Antigen: MPLSMVSSNQEVTISDVIASAELKQKLMNMGFTKGCKLYVLQGLTKGSIMVKVRDSKVVLNASTAHKIQCS
Starting Fv, HC then LC: VH: QVQLVQSGAEVKKPGSSVKVSCKASGYTFTKYPINWVRQAPGQGLEWMGRIIPSLDDTDYNGKFKGRVTITADKSTSTAYMELSSLRSEDTAVYYCARDDNNNNPAGYWGQGTLVTVSS VL: DIVMTQTPLSLPVTPGEPASISCRSSKSVVDSNGIYNFYWYLQKPGQSPQLLIYQVSNRASGVPDRFSGSGSGTDFTLKISRVEAEDVGVYYCAQLYLGILTFGGGTKVEIK

Computed backbone of the complex, before any changes:
Amino acid sequence: MPLSMVSSNQEVTISDVIASAELKQKLMNMGFTKGCKLYVLQGLTKGSIMVKVRDSKVVLNASTAHKIQCS
Amino acid sequence: QVQLVQSGAEVKKPGSSVKVSCKASGYTFTKYPINWVRQAPGQGLEWMGRIIPSLDDTDYNGKFKGRVTITADKSTSTAYMELSSLRSEDTAVYYCARDDNNNNPAGYWGQGTLVTVSS
Amino acid sequence: DIVMTQTPLSLPVTPGEPASISCRSSKSVVDSNGIYNFYWYLQKPGQSPQLLIYQVSNRASGVPDRFSGSGSGTDFTLKISRVEAEDVGVYYCAQLYLGILTFGGGTKVEIK
């Protein structure tokens, strides 16, 4: 399931990041790596999703969130 | 059955700190956040913050400006809320509350802990 | 910051009559699936609060069907079709946004 479809107040685990090498590296540097846990603070709202990853709150646009596969 | 059992009532002086415990049982402790909510006498509910034990991470109500620290001990399945620099207006019943199995906030509540701050 | 405003503050009712409680949020937050993270809680005298309604209109487990929730945008309503004696207590609306839970000021329902 893409991260863009995950509801608020949910915990998910990243299964894959399907993006260009440059974007994938940026996402990995922020903590979006296979096997990492995310907590969705606010599901996709007005084109943005907010998550907790490691010790950070990160806002992603819908396009970027769609490239992060979760289970 | 999901149970949240809180520590007993406390009487504190202004300027001191209080640490309230919330022992969870009947579920996998790390699976759901625990919220802390207080209620001053005759007043409404005020959310203080929560802990997400799987991430060991917290969200706080900014009104408290760093006076609140929420922690968890996974080995004892216990959440804690510490409120420092106590004032008389901090007199309240303090509740812990776990999100429910559908991830709705504060679905299961502890019995409450009365903290009285007086000189 | 989100402000939740409940009306009325006090609601005396006669048993068997309907009751209606309004809650207004300072910010409309709906996700792309049409979901509002908006909730109602009930605190009966001498008890801890309990979740009554979740996501605007869904009754929590064990909640009688005389309770119904509705609303959209910034305006939400809780209705009790026929008030019973066990329904007395303080009703709170709440909204979850960005991990922050905000309660309304409460509406005290009591038998007159």

The target is a ferrous iron transporter FeoA-like domain-containing protein from Acetoanaerobium, and the binder is an antibody Fv made of a heavy chain variable domain (HC) and a light chain variable domain (LC). Residues are numbered sequentially along each chain shown, not by an antibody scheme. All structures and binding outcomes here were computed; they are plausible, but they remain predictions and nothing was measured.

The site lay mostly on the target's strands, around Asn9, Gln10, Glu11, Tyr39, Gln42, Met50, Lys52 and Lys57, with loop residues Ser8 and Leu44 at its edge. In the model of the starting design, the second HC loop (CDR-H2) did much of the work. Arg50 hydrogen-bonded to Asn9, Ser54 to Glu11, and the backbone of Thr58 to Lys52. Ile52 and Leu55 lay against Tyr39, while Asp57 and Asp59 formed salt bridges with the target's lysines. Pro33 in CDR-H1 also rested on Tyr39, and Asp99 and Asn103 in CDR-H3 bonded to Asn9. The LC covered the other edge: Ser32 met Leu44, Asn37 bonded to Ser8, Leu96 touched Asn9, and Tyr97 and Leu98 covered Gln42. This design was the first reference.

## Variant 1: HC Ile52 to valine

The mutation was isoleucine 52 to valine in the HC, in the middle of CDR-H2. This variant is predicted to bind far worse, and the reference was kept. In the reference, Ile52 made nonpolar contact with the target's Tyr39 and with the carbon chain of Lys52. With valine the modelling gave no placement that could be trusted, so no new contacts can be read. Valine is greasy too, but smaller, and probably filled the space against Tyr39 less well.

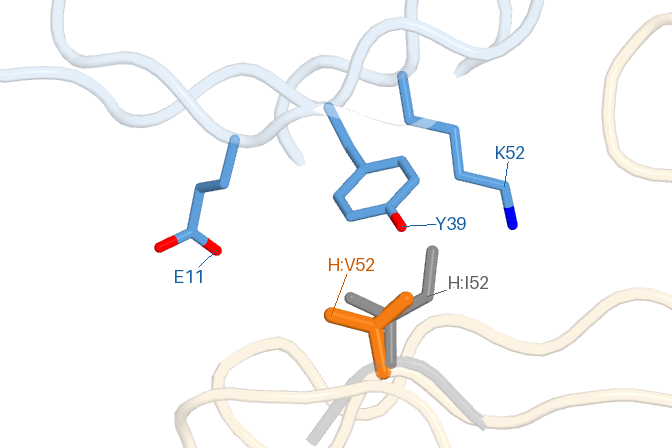
HC isoleucine 52 to valine, old side chain gray and new one orange, laid onto the earlier design's pose, with the target's Glu11, Tyr39 and Lys52 in blue. These views use one predicted model apiece and draw its polar contacts as dashes; only those that persist from model to model count as bonds in the text.

## Variant 2: HC Pro105 to isoleucine

Here proline 105 of the HC, in CDR-H3, was changed to isoleucine. The variant is expected to be a much weaker binder, so the reference did not change. Pro105 had only grazed the target's Asn9, and the variant's own pose was too uncertain to interpret. So small a contact does not account for so large a predicted loss. Proline is more rigid than isoleucine, so the mutation may have disturbed the loop itself, but the contacts cannot confirm that.

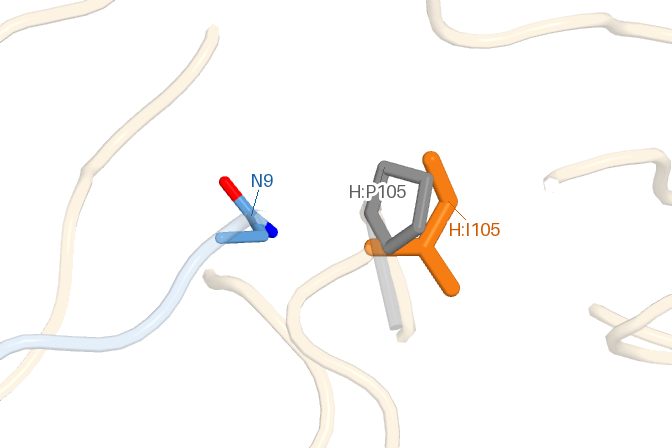
HC proline 105 to isoleucine, laid onto the earlier design's pose, beside the target's Asn9.

## Variant 3: HC Leu55 to isoleucine, LC Ser32 to tyrosine

Two mutations were combined: leucine 55 to isoleucine in CDR-H2 of the HC, and serine 32 to tyrosine in CDR-L1 of the LC. The pair is predicted to bind about as well as the reference, which was retained. Leu55 had lain against the target's Tyr39; Ile55 leaned on Lys52 instead. LC Tyr32 kept the backbone hydrogen bond and the contact that Ser32 had made with Leu44. Nearby, the backbone of LC Val30 gained a hydrogen bond to Thr45 and LC Asp31 gained bonds to Ser8, while the backbone of LC Leu98 lost its bond to Gln42. These gains and losses may have roughly cancelled, and the separate effects of the two mutations are unknown.

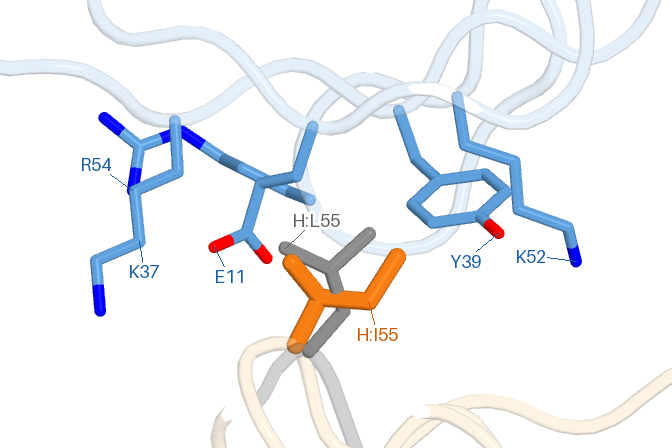
HC leucine 55 to isoleucine, near the target's Glu11, Lys37, Tyr39, Lys52 and Arg54.

## Variant 4: HC Asp99 to histidine, LC Val29 to serine

Aspartate 99 to histidine in CDR-H3 was paired with valine 29 to serine in CDR-L1. Together they are predicted to destabilize the complex severely, and the reference stood. HC Asp99 had hydrogen-bonded to the target's Asn9, whereas LC Val29 had only brushed Gln42 and Thr45. Neither new side chain could be placed reliably. Histidine is bulkier than aspartate and lacks its negative charge, which may have cost the bond to Asn9, though this pair alone cannot apportion the loss.

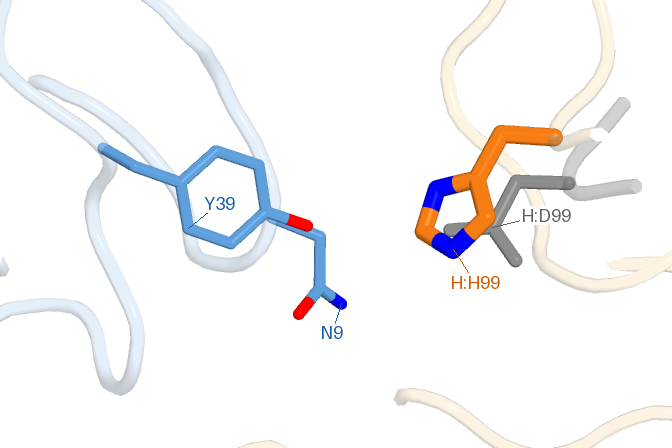
HC aspartate 99 to histidine, close to the target's Asn9 and Tyr39.

## Variant 5: HC Ser54 to valine, LC Asp31 to serine

This variant carried serine 54 to valine in CDR-H2 and aspartate 31 to serine in CDR-L1. It is predicted to bind far more weakly, and the reference remained in place. HC Ser54 had hydrogen-bonded to the target's Glu11; LC Asp31 had sat loosely near Gly43, Leu44 and Thr45. No dependable pose came out for the pair. Valine's side chain cannot hydrogen-bond, so it would leave the charged Glu11 without its partner, a likely part of the loss. What the LC mutation contributed is not known.

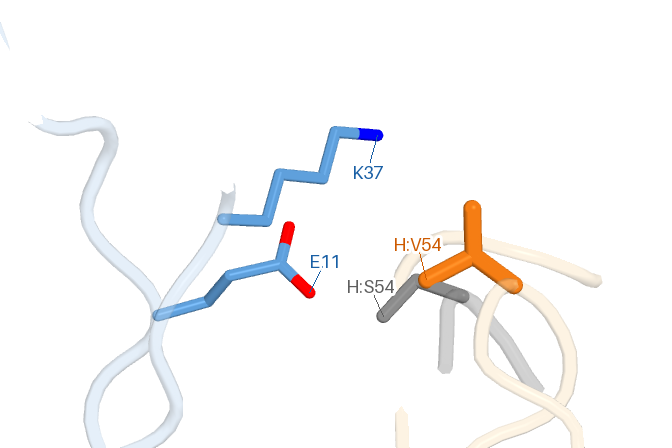
HC serine 54 to valine, laid onto the earlier design's pose, facing the target's Glu11 and Lys37.

## Variant 6: HC Arg50 to lysine, HC Pro105 to arginine

Both mutations were in the HC: arginine 50 to lysine at the start of CDR-H2, and proline 105 to arginine in CDR-H3. The variant is expected to be a far weaker binder, and the reference carried on unchanged. Arg50 had hydrogen-bonded to the target's Asn9, the same residue that Pro105 lightly touched. The new model was too uncertain to show what replaced those contacts. Lysine keeps the positive charge but has fewer hydrogen-bonding groups than arginine, which may have mattered. Still, isoleucine at 105 had been predicted harmful by itself, so the blame cannot be pinned on position 50.

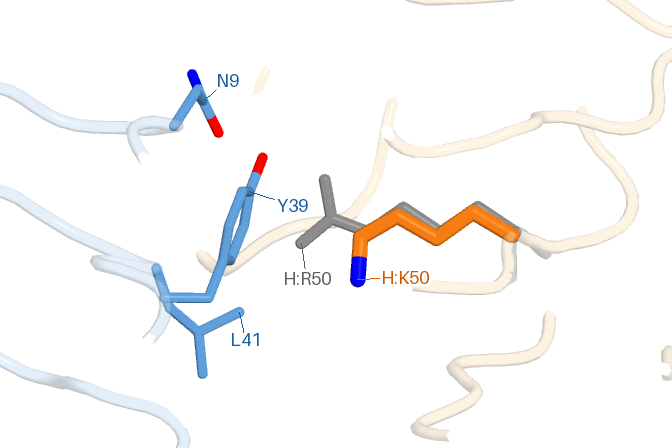
HC arginine 50 to lysine, near the target's Asn9, Tyr39 and Leu41.

## Variant 7: HC Asp99 to glutamate

Aspartate 99 of the HC was changed to glutamate, with nothing else altered. The variant is predicted to bind far worse, and the reference was not replaced. Asp99 had hydrogen-bonded to the target's Asn9, and no confident arrangement was found for Glu99. Glutamate has the same charge and the same end group on a longer side chain, so length is the probable problem: the space beside Asn9 seems to suit the shorter acid.

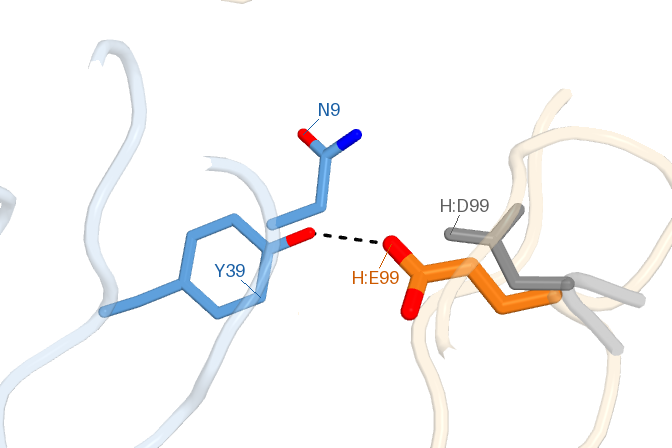
HC aspartate 99 to glutamate, with the target's Asn9 and Tyr39.

## Variant 8: HC Pro33 to arginine

Proline 33 in CDR-H1 became arginine. This is predicted to destabilize the complex strongly, so the reference was left as it was. Pro33 had rested against the target's Tyr39, a compact nonpolar residue against an aromatic ring. The pose for Arg33 could not be relied on. Arginine is much larger and charged, and it was probably hard to fit in a spot that had held a small proline.

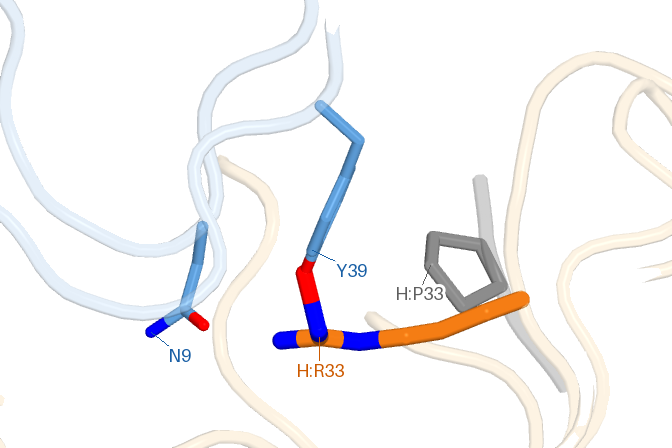
HC proline 33 to arginine, beside the target's Asn9 and Tyr39.

## Variant 9: HC Asp59 to tyrosine

Aspartate 59, at the far end of CDR-H2, was mutated to tyrosine. The variant is predicted to bind worse, by a plain margin, and the reference held. Asp59 had formed salt bridges with two target lysines, Lys52 and Lys57. Where Tyr59 would settle was unclear from the model. Tyrosine carries no negative charge to pair with the lysines, and that is the likely cost.

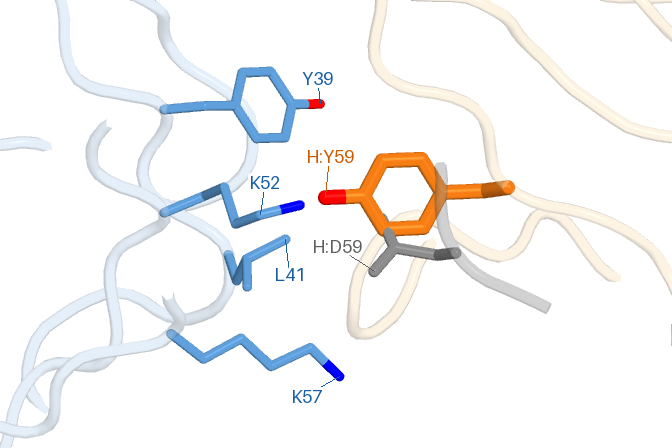
HC aspartate 59 to tyrosine, among the target's Tyr39, Leu41, Lys52 and Lys57.

## Variant 10: HC Ile52 to serine

Position 52 of the HC was changed again, this time from isoleucine to serine. The variant is predicted to bind much more weakly, and the reference was kept. As before, Ile52 had covered the target's Tyr39 and Lys52; the model offered no convincing position for Ser52. Serine is both smaller and more polar than isoleucine, so it probably gave up most of the nonpolar contact with the tyrosine.

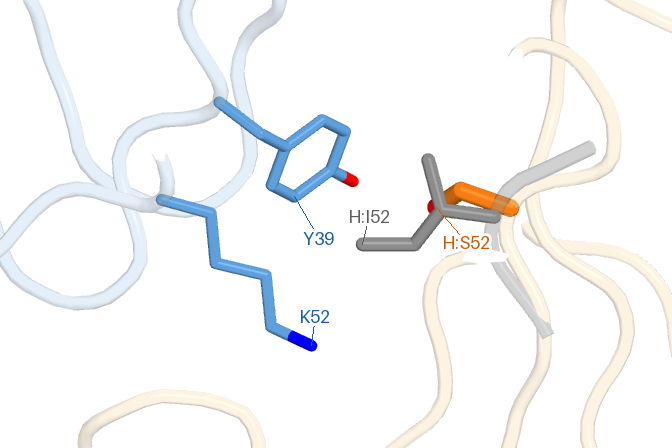
HC isoleucine 52 to serine, laid onto the earlier design's pose, near the target's Tyr39 and Lys52.

## Variant 11: HC Ile52 to leucine, HC Pro53 to isoleucine

Two neighbours in CDR-H2 changed together: isoleucine 52 to leucine and proline 53 to isoleucine. The variant is predicted to bind better, and it became the new reference. Leu52 still lay on the target's Tyr39 but let go of Lys52, and residue 53 had no steady target contact before or after. Around them, Arg50 exchanged its hydrogen bond to Asn9 for a bond and packing with Tyr39, and Leu55 now touched Glu11. Pro33 lost its contact with Tyr39, and Asp59 its salt bridge with Lys57. The contacts do not clearly explain the gain, and it cannot be assigned to either mutation.

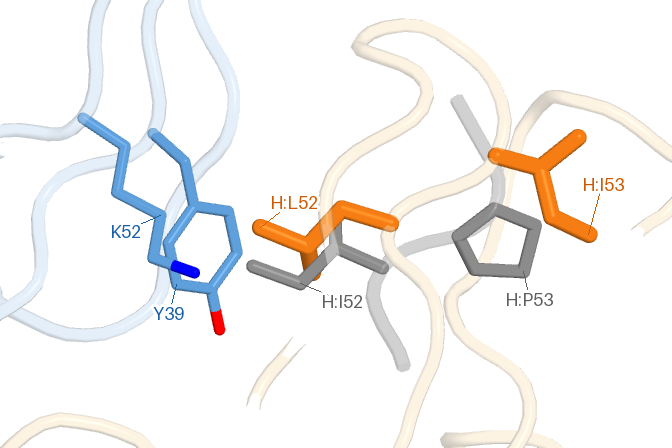
HC isoleucine 52 to leucine and proline 53 to isoleucine, near the target's Tyr39 and Lys52.

## Variant 12: HC Leu52 to isoleucine, HC Asn101 to serine

Against the new reference, leucine 52 was returned to isoleucine and asparagine 101 in CDR-H3 became serine. Predicted binding was about the same, so the reference stayed. Ile52 kept its contact with the target's Tyr39, and residue 101 had no steady target contact in either form. Pro33 returned to Tyr39, and Arg50 and Asp99 both hydrogen-bonded to Asn9. In exchange, Arg50 gave up its contacts with Tyr39, and Leu55 its contact with Glu11. One set of contacts seems to have stood in for another.

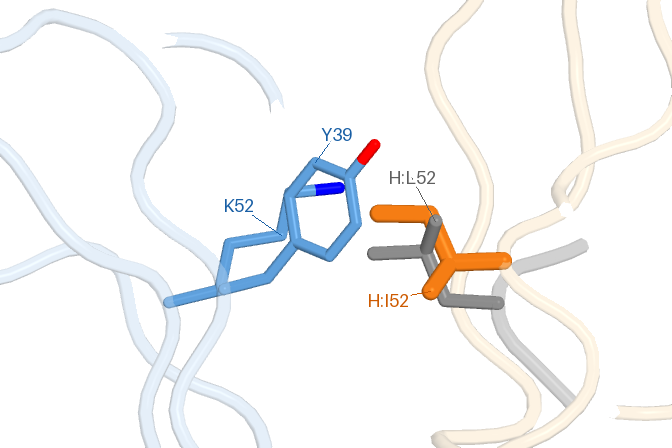
HC leucine 52 to isoleucine, beside the target's Tyr39 and Lys52.

## Variant 13: HC Leu52 to asparagine

Leucine 52 was changed to asparagine on its own. The variant is expected to be a far weaker binder, and the reference was unaffected. Leu52 had been lying on the target's Tyr39, and Asn52 could not be placed with confidence. Asparagine is close to leucine in size but polar, which suggests that this position needs a greasy side chain as well as a large enough one.

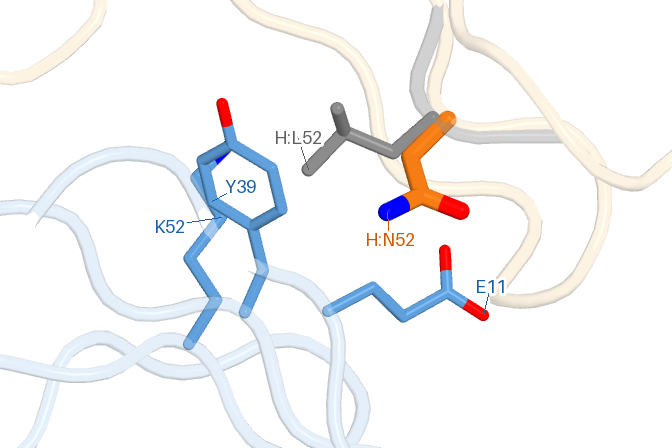
HC leucine 52 to asparagine, laid onto the earlier design's pose, with the target's Glu11, Tyr39 and Lys52.

## Variant 14: HC Leu55 to isoleucine, HC Asp57 to serine

Leucine 55 to isoleucine and aspartate 57 to serine were introduced together in CDR-H2. The pair is predicted to stabilize the complex, and this variant became the reference. Leu55 had touched the target's Glu11, Lys37 and Lys52; Ile55 kept only Lys37. Asp57 had formed a salt bridge with Lys52, but it also sat close to the target's Asp55, which carries the same charge. Ser57 hydrogen-bonded to both Lys52 and Asp55. Removing that repulsion may have outweighed losing the salt bridge, although the share due to Ile55 was not tested separately.

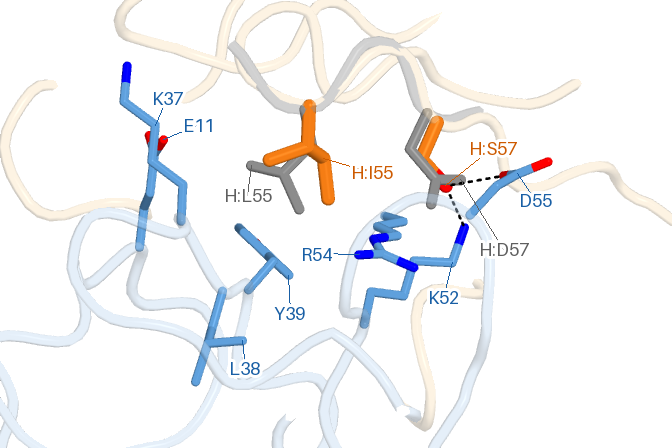
HC leucine 55 to isoleucine and aspartate 57 to serine, near the target's Glu11, Lys37, Leu38, Tyr39, Lys52, Arg54 and Asp55.

## Variant 15: HC Leu52 to isoleucine

Leucine 52 was again returned to isoleucine, now as a single mutation and with Ile55 and Ser57 in place. This variant is predicted to bind more tightly, and it took over as the reference. Ile52 stayed on the target's Tyr39. Pro33 rejoined it there, and Arg50 and Asp99 hydrogen-bonded to Asn9, while Arg50 lost its contacts with Tyr39 and Ile55 its contact with Lys37. The two residues are the same size but branch differently, and isoleucine's shape may have suited this arrangement better.

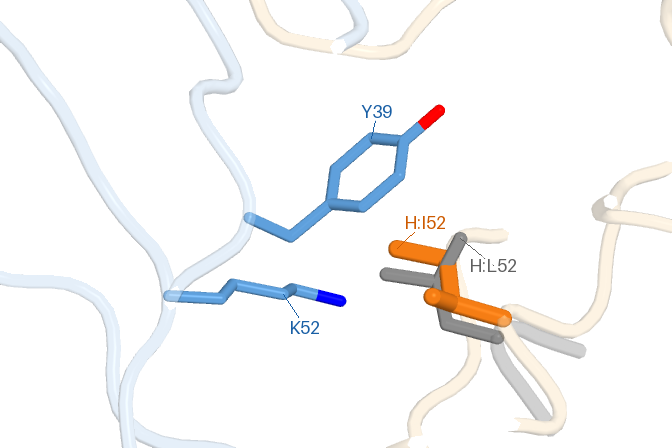
HC leucine 52 to isoleucine, with the target's Tyr39 and Lys52.

## Variant 16: HC Ser54 to threonine, LC Asp31 to lysine

Serine 54 to threonine in CDR-H2 was combined with aspartate 31 to lysine in CDR-L1. The variant is predicted to bind worse, and the reference was retained. Thr54 actually made more contacts than Ser54: it kept the hydrogen bond to the target's Glu11, added one to Lys37 and packed on Glu11. LC Lys31, like Asp31, stayed only loosely in touch with the target. Next to it, however, LC Ser32 lost its backbone bond and its packing with Leu44, shifting to Gly43, while LC Val30 moved onto Thr45. The lost Leu44 contacts may explain the drop, but which mutation caused it is unresolved.

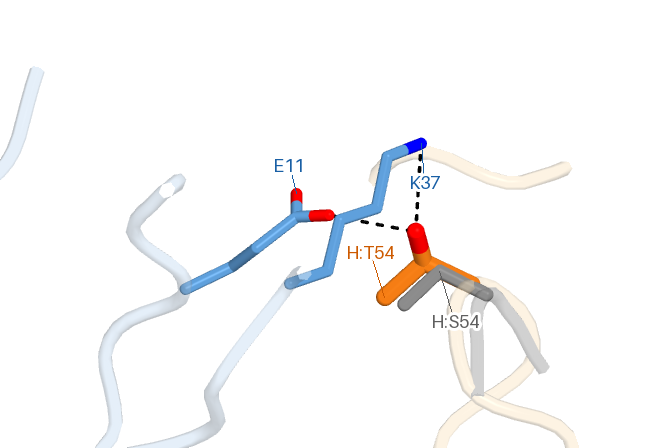
HC serine 54 to threonine, facing the target's Glu11 and Lys37.

## Variant 17: HC Asp59 to glutamate

Aspartate 59 of the HC was changed to glutamate. Predicted binding was essentially level with the reference, which was kept. Asp59 had a salt bridge with the target's Lys52, and Glu59 held that one and added another with Lys57. The longer acid probably reached further, yet the extra salt bridge brought no clear predicted benefit.

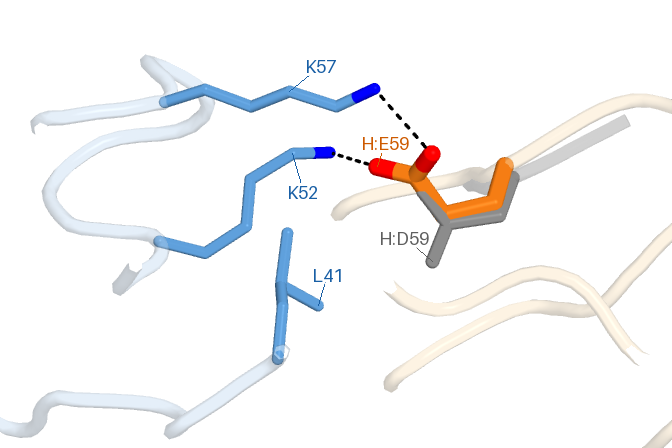
HC aspartate 59 to glutamate, near the target's Leu41, Lys52 and Lys57.

## Variant 18: HC Asp59 to tyrosine

The tyrosine mutation at HC position 59 was made once more, this time on the improved reference. It is predicted to bind far worse, and the reference stood. Asp59's salt bridge with the target's Lys52 disappeared, and Tyr59 only skimmed Leu41, Lys52 and Lys57. Ile55 gained contact with Lys37 and Asn103 a hydrogen bond to Gln10, but neither made up for the loss. An uncharged ring again seems a poor substitute for an acid beside two lysines.

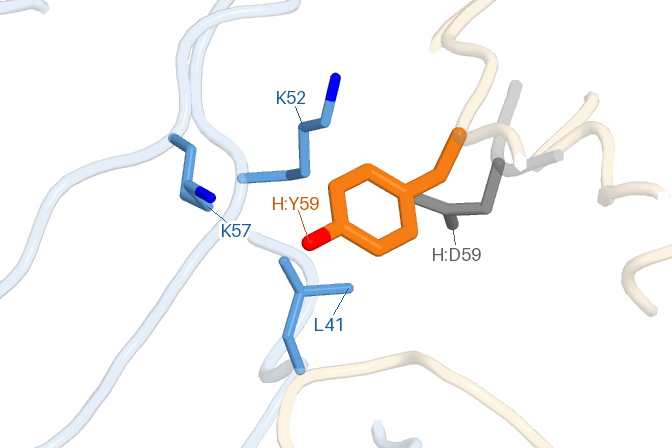
HC aspartate 59 to tyrosine, with the target's Leu41, Lys52 and Lys57.

## Final design

The best design was the one reached at variant 15. It differs from the start by three HC mutations, proline 53 to isoleucine, leucine 55 to isoleucine and aspartate 57 to serine, and it is predicted to bind far better than the start.

Final Fv, HC then LC: VH: QVQLVQSGAEVKKPGSSVKVSCKASGYTFTKYPINWVRQAPGQGLEWMGRIIISIDSTDYNGKFKGRVTITADKSTSTAYMELSSLRSEDTAVYYCARDDNNNNPAGYWGQGTLVTVSS VL: DIVMTQTPLSLPVTPGEPASISCRSSKSVVDSNGIYNFYWYLQKPGQSPQLLIYQVSNRASGVPDRFSGSGSGTDFTLKISRVEAEDVGVYYCAQLYLGILTFGGGTKVEIK

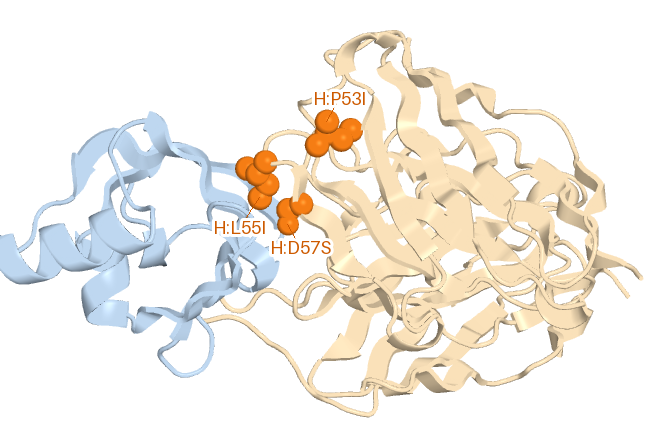
The whole final complex, target pale blue and binder pale orange, with the side chains that differ from the start as orange spheres.

## What this target wants from a binder

The predictions favor a CDR-H2 that sets a nonpolar residue against the target's Tyr39 and acidic or polar ones near its charged residues. HC position 52 needs a large aliphatic side chain. Isoleucine and leucine both served, with isoleucine ahead in the final background, while valine, serine and asparagine were all predicted to be far worse. HC Pro33, which shares Tyr39, should not become arginine.

At HC 59 an acid is favored beside Lys52 and Lys57: aspartate and glutamate were about equal, and tyrosine lost both times. At HC 57, close to the target's Asp55, serine looks better than aspartate, but it was tested only together with isoleucine 55. That isoleucine was neutral in one pair and part of a gain in another, so its own value is open, as is that of isoleucine 53.

Around Asn9, HC Asp99 is best left alone, since even glutamate was predicted to be far worse. HC Pro105 should also stay, because isoleucine alone brought a large predicted loss. Arg50 and Ser54 make useful-looking polar contacts with Asn9 and Glu11, but their replacements were tried only alongside other mutations, so caution there is sensible rather than proven.

On the LC, the contacts of Ser32 with Leu44 seem worth protecting. Tyrosine at 32 kept them in a variant that came out level, and they were lost in one that came out worse. No LC mutation was tested by itself, so that side of the interface remains the least understood.